# Design review: a helical minibinder for a bacterial DUF5615 protein

This site on a bacterial DUF5615 domain-containing protein posed a mixed chemical problem. Nonpolar side chains and accessible backbone lay among acidic and basic residues, so a binder had to cover a greasy surface while accommodating charges of both signs.

Target sequence: MHFLLDANMPRSAAGAVRAAGHECTHLRDTPLADASDAEIAEHARAGRLALMTRDFDFADERAYPPEEHAGIAVFWLPETAGADLVVQLVAAFMRENTCIAALPGRLAIVEFGRIRLRPKPAEWS

Starting binder, 65 residues: QQESEEYYQLLKSMMERQFELIIMLLKMLINEPLSPEERKEIIEIIIRAIRRILEEFMEELEEEQ

This is the structural model for those sequences.
């Protein structure tokens, strides 16, 4: 898969994604470094990029319908959490191969202790 | 097609990895020279993570009723 890291994600998180065998682009390495949330989401949607972000605005399914996207992963950490904790959580998410395979068309909420996919994969019911 | 056993093994594996992640956080508390603020933050993350895991376990029990 190809992941797009939002500007609020540490650059070192790209390393964790690539170490798991996926392509990764950080938003700050593109012409869209200062784009609005809507512009970022449309770029990810049109490019079939799975978006990784710390911004919970992207968890609004009415604004960003998951079925239109190649995946949206929102990493929920305290705002004061440093880059090391964010990278650890990204690395942990990348090890969940079944979640990654199911991510296209879904929203993932990723926390220490819990990963939730919306909608839940049908094969899990 | 019934995939109940595959789903159960998936949940079990994910929970095991969540416990490993909590252990890593505990090791940071032991091994890293953390400020009081950093220490409190990591402790709070661990507490919330444990609660989330237990809540998932409780939800699985309720679904089996």
């Amino acid at each position: 898969m190809h992941f797009l890291l939002d500007a609020n994600m540490p650059r070192s998180a790209a390393g964790a994604v690539r170490a798991a065998g996926h392509e990764c682009t950080h938003l700050r390495d593109t012409p869209l470094a200062d784009a609005s949330d809507a512009e970022i989401a449309e770029h990810a949607r049109a490019g079939r990029l799975a978006l990784m972000t710390r911004d919970f605005d992207f968890a609004d399914e009415r604004a960003y319908p998951p079925e239109e996207h190649a995946g949206i992963a929102v990493f929920w950490l305290p705002e004061t959490a440093g880059a090391d904790l964010v990278v650890q959580l990204v690395a942990a998410f990348m090890r969940e191969n079944t979640c990654i395979a199911a991510l296209p068309g879904r929203l993932a909420i990723v926390e220490f202790g819990r990963i939730r996919l919306r909608p839940k994969p049908a094969e899990w019911s | 097609q019934q995939e109940s056993e595959e789903y159960y093994q998936l949940l079990k594996s994910m929970m095991e990895r969540q416990f490993e992640l909590i252990i890593m956080l505990l090791k940071m508390l032991i091994n890293e020279p953390l400020s009081p603020e950093e220490r409190k933050e990591i402790i709070e993350i661990i507490i919330r993570a444990i609660r989330r895991i237990l809540e998932e376990f409780m939800e699985e029990l309720e679904e089996e009723q």

All structures and outcomes were computed rather than measured, with each effect judged by comparing predicted interfaces. Every round mutated the best design so far, called the template.

## Round 1: E56D

E56D, in the binder's second helix, was predicted to improve binding and entered the template. The glutamate had made no steady target contact, whereas aspartate formed salt bridges with target R114 and R116. With the charge unchanged, the shorter side chain probably placed its carboxylate better. Elsewhere, binder M14 lost contact with target E96.

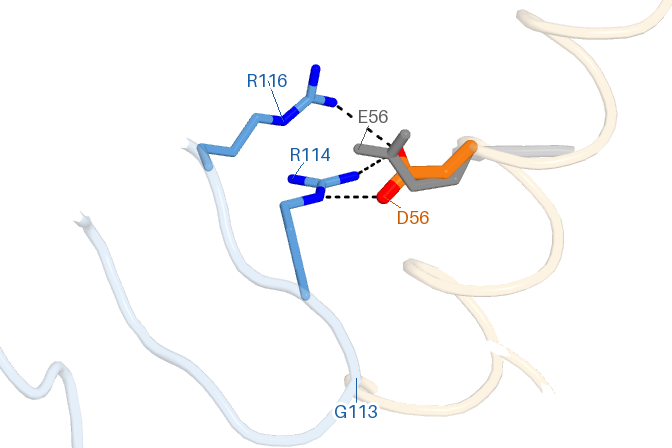
E56D, with the old side chain gray, the new one orange, and target G113, R114 and R116 blue. These views use one predicted model apiece and draw its polar contacts as dashes; the text goes by what most predictions agree on, which may be fewer bonds.

## Round 2: A49H

A49H, also in helix 2, sharply impaired predicted binding and was dropped. Alanine had rested against target F112, and with histidine the binder could not be placed confidently. A bulky polar ring may not have fitted where a methyl group had sufficed.

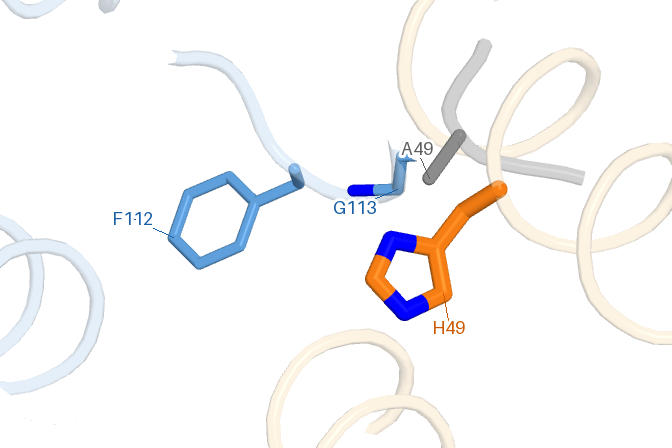
A49H beside target F112 and G113.

## Round 3: R52W

R52W was predicted to impair binding greatly, so the template stood. From helix 2, arginine had packed against target E111, G113 and R114, forming a salt bridge with E111 and a hydrogen bond to the F112 backbone, although its charge lay close to that of R114. Tryptophan kept the packing and hydrogen-bonded to E111, but lost both the salt bridge and the backbone bond. Binder D56 also lost its bridge to target R114. Those polar losses plausibly outweighed any relief from repulsion and the restored contact of binder M14 with target E96.

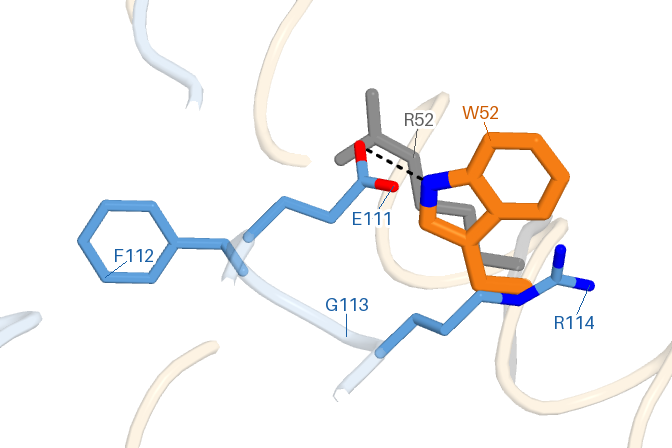
R52W with target E111, F112, G113 and R114.

## Round 4: R52K

With R52K, modelled binding was severely impaired, and arginine stayed. No reliable complex emerged. Lysine preserved the positive charge near target R114 but lacked arginine's branched set of hydrogen-bond donors, which may have been needed to engage target E111 and the F112 backbone together.

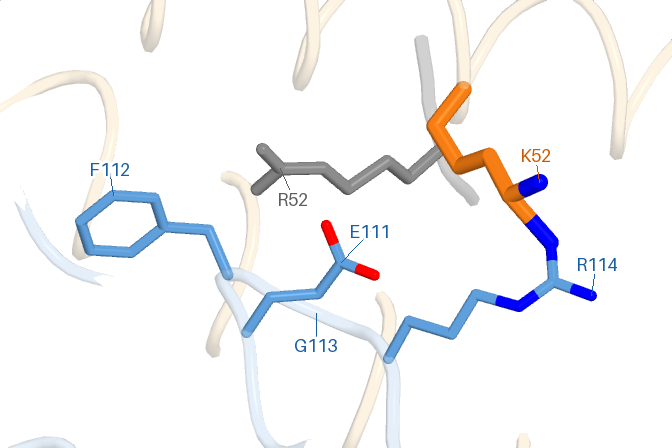
R52K near target E111, F112, G113 and R114.

## Round 5: L21M

L21M, in helix 1, strongly impaired predicted binding and was discarded. Leucine had lain against target A92 and F112, while the methionine variant had no dependable placement. Nonpolar character alone was apparently insufficient, though the contacts did not explain so large an effect.

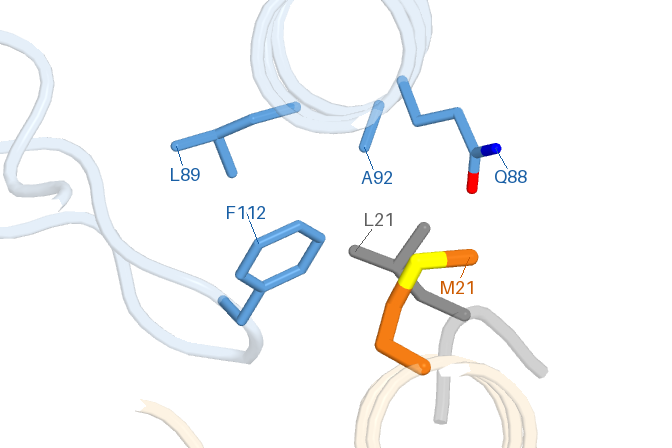
L21M among target Q88, L89, A92 and F112.

## Round 6: D56H

D56H was expected to impair binding heavily and was not kept. Aspartate had bridged target R114 and R116, and its replacement left the binding geometry unresolved. A mostly neutral histidine was presumably a poor partner for two arginines.

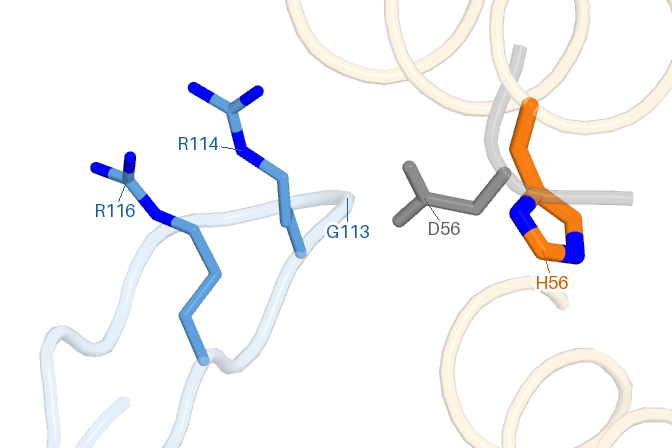
D56H beside target G113, R114 and R116.

## Round 7: Y7F and D56E

Together, Y7F and D56E greatly impaired computed binding, and neither was retained. The variant gave no trustworthy complex. Y7F removed the hydroxyl from a helix 1 ring that had touched target W124, while D56E restored the glutamate that had earlier failed to engage the target's arginines. The reversal probably contributed, but the cost could not be divided securely between the mutations.

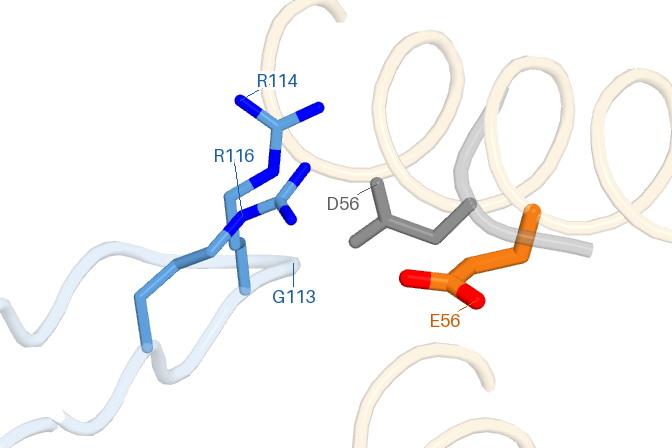
D56E, overlaid on the earlier design's pose, with target G113, R114 and R116.

## Round 8: L25Y and D56R

Pairing L25Y with D56R was predicted to impair binding severely, leaving the template unchanged. No convincing arrangement was found. Tyrosine may have crowded target F112, which leucine had contacted from helix 1, and arginine may have repelled target R114 and R116. This round did not separate those possibilities.

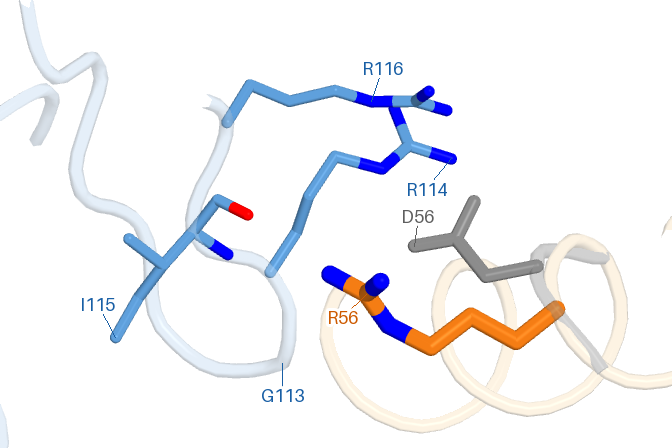
D56R, superimposed on the earlier pose, with target G113, R114, I115 and R116.

## Round 9: I45P

I45P caused a large impairment in predicted binding and was set aside. Isoleucine had covered target P78 and F112, and the mutant's position was uncertain. Proline, lacking a backbone amide hydrogen, probably disturbed helix 2 as well as removing that packing.

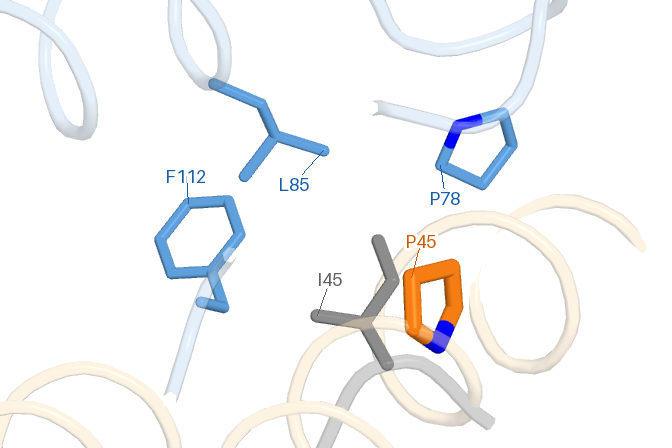
I45P, laid onto the earlier pose, with target P78, L85 and F112.

## Round 10: D56W

Modelled binding was badly impaired by D56W, so aspartate remained. The binder found no well-defined position. Tryptophan could not replace the salt bridges to target R114 and R116, and its bulk may have added to the cost.

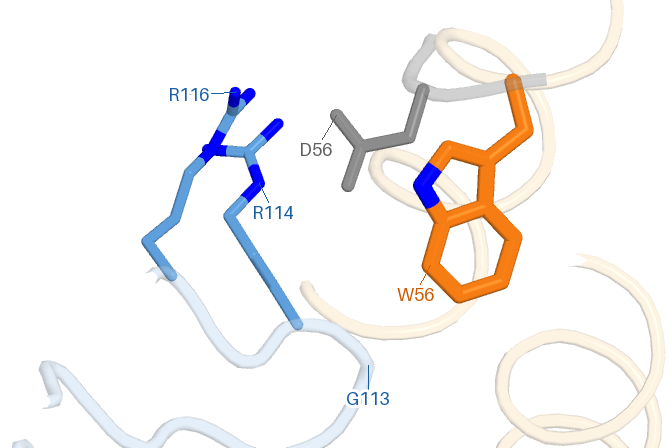
D56W, placed on the earlier pose, with target G113, R114 and R116.

## Round 11: R52N

R52N was predicted to improve binding and joined D56 in the template. Asparagine gave up the salt bridge to target E111 but hydrogen-bonded to both E111 and R114. It kept the bond to the target's F112 backbone and the packing against G113 and R114, while binder M14 regained target E96.

A neutral amide can both donate and accept hydrogen bonds, which likely suited a spot between opposite charges. Unlike tryptophan, it removed the like-charge pairing without sacrificing the backbone bond.

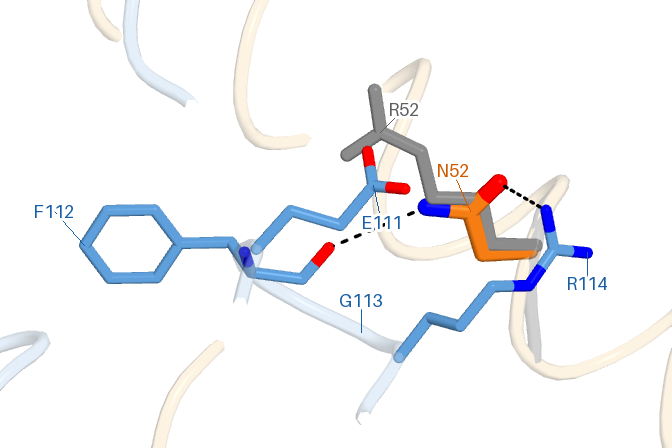
R52N with target E111, F112, G113 and R114.

## Round 12: E3G and L21D

The combination of E3G and L21D improved predicted binding, and both passed into the template. Binder position 3, early in helix 1, made no steady target contact before or after. At position 21, aspartate stayed against target F112 and exchanged leucine's contact with A92 for a salt bridge to target R95. Binder Q18 lost its hydrogen bond to the target's G113 backbone.

The new bridge, which methionine could not have offered, was a plausible source of the gain, but neither mutation was tested alone.

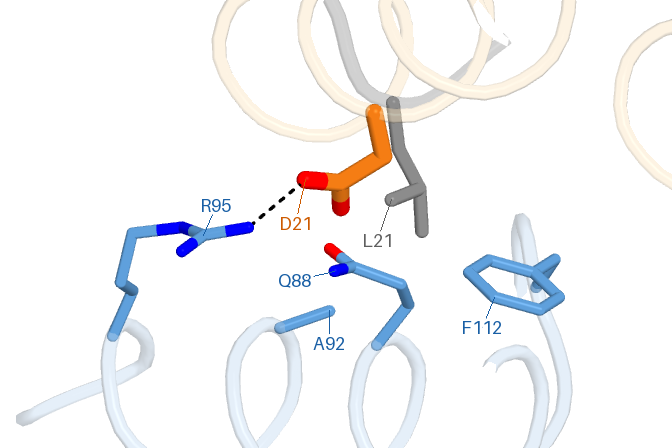
L21D among target Q88, A92, R95 and F112.

## Round 13: D56R

On its own, D56R was predicted to impair binding and was rejected. The bridges to target R114 and R116 disappeared, and arginine made no lasting contact, consistent with charge repulsion. Binder N52 also lost its hydrogen bond to target R114, and binder R17 and I42 stopped packing against target E96 and L85, respectively. A new contact between binder I45 and target L77 evidently did not compensate.

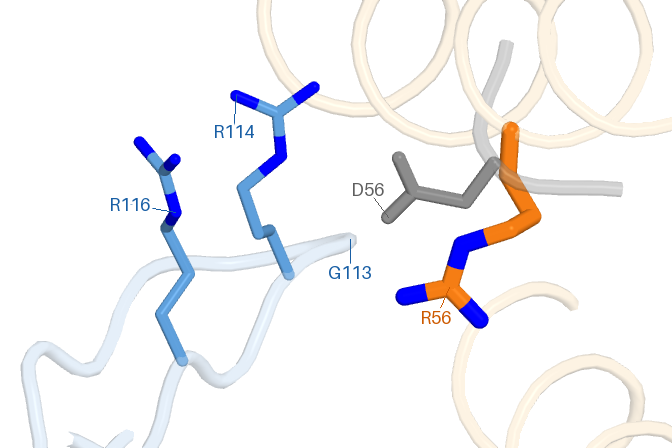
D56R beside target G113, R114 and R116.

## Round 14: E37Q

E37Q left predicted binding essentially unchanged and was not carried forward. Neither side chain at this helix 2 position engaged the target steadily, which probably explained why removing the charge mattered little.

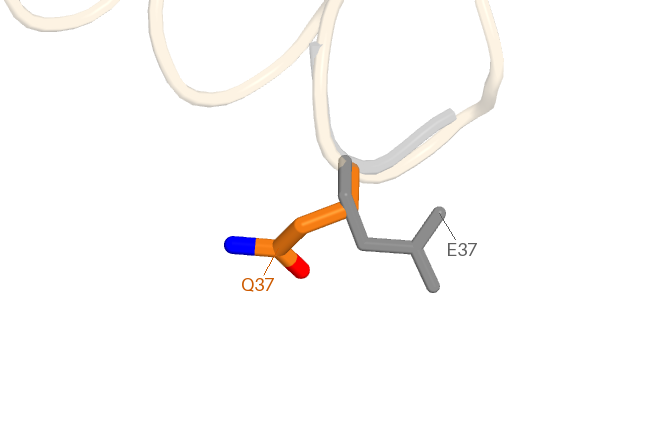
E37Q, with no target residue near enough to draw.

## Round 15: S4K

S4K made no appreciable difference to computed binding, and the template kept serine. Both residues lacked a stable target contact, so the added charge near the start of helix 1 seemed to have no partner.

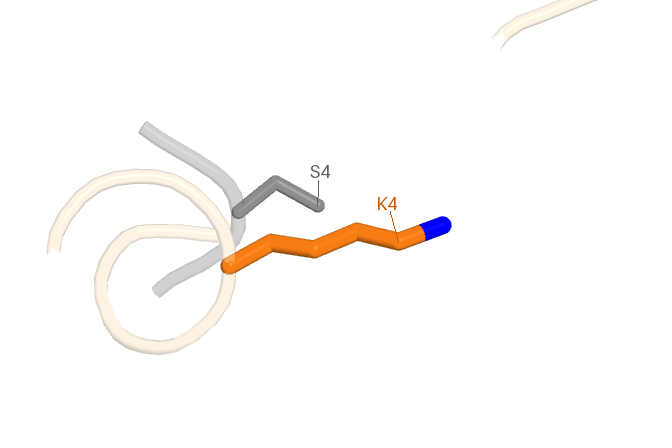
S4K, with no target residue within drawing distance.

## Round 16: L25K and N52Y

L25K with N52Y was predicted to impair binding greatly, and neither was adopted. The complex could not be modelled with confidence. Lysine put a charge where leucine had met target F112, while tyrosine replaced a compact amide bonded to target E111, R114 and the F112 backbone. Either change, or both, could have been responsible.

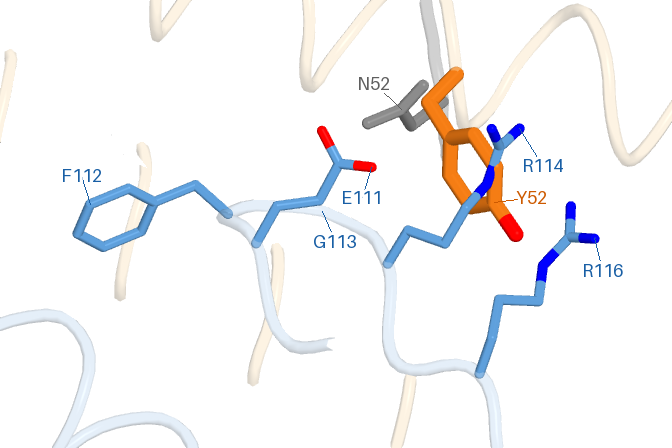
N52Y, overlaid on the earlier pose, with target E111, F112, G113, R114 and R116.

## The final design: E3G, L21D, R52N and E56D

The best design was the template from round 12, which had a confidently modelled interface and was predicted to bind far better than the start.

Final sequence: QQGSEEYYQLLKSMMERQFEDIIMLLKMLINEPLSPEERKEIIEIIIRAIRNILEDFMEELEEEQ

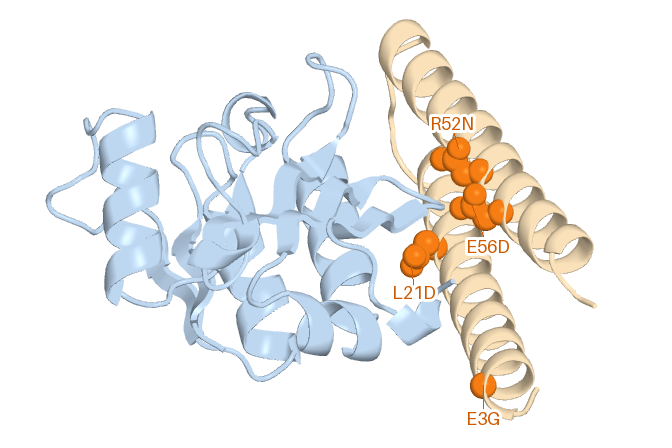
The whole final complex, with the target pale blue, the binder pale orange and side chains that differ from the start as orange spheres.

## What the target wanted

The predictions favored a nonpolar core around target F112, supplied by binder L25, I45 and a small A49, with matched polar groups around it. Binder position 56 did best with aspartate facing target R114 and R116. Position 52 favored a compact neutral amide linking target E111, R114 and the F112 backbone. Aspartate at position 21 paired with target R95, though its benefit was seen only alongside E3G.

Other modelled contacts were not tested individually. They included salt bridges from binder R17, R48 and E55 to target E96, E111 and R114, respectively, hydrogen bonds from binder E41 to target T80 and the A81 backbone, and binder Y7 against target W124.

The predictions argued against longer, aromatic or positive side chains at binder position 56, lysine or tryptophan at 52, histidine at 49, proline at 45 and methionine at 21. Tyrosine and lysine at 25 remained suspect, having appeared only in double mutants. Charge changes away from the interface offered no predicted gain, whereas every favorable round placed a short polar side chain beside a complementary target group.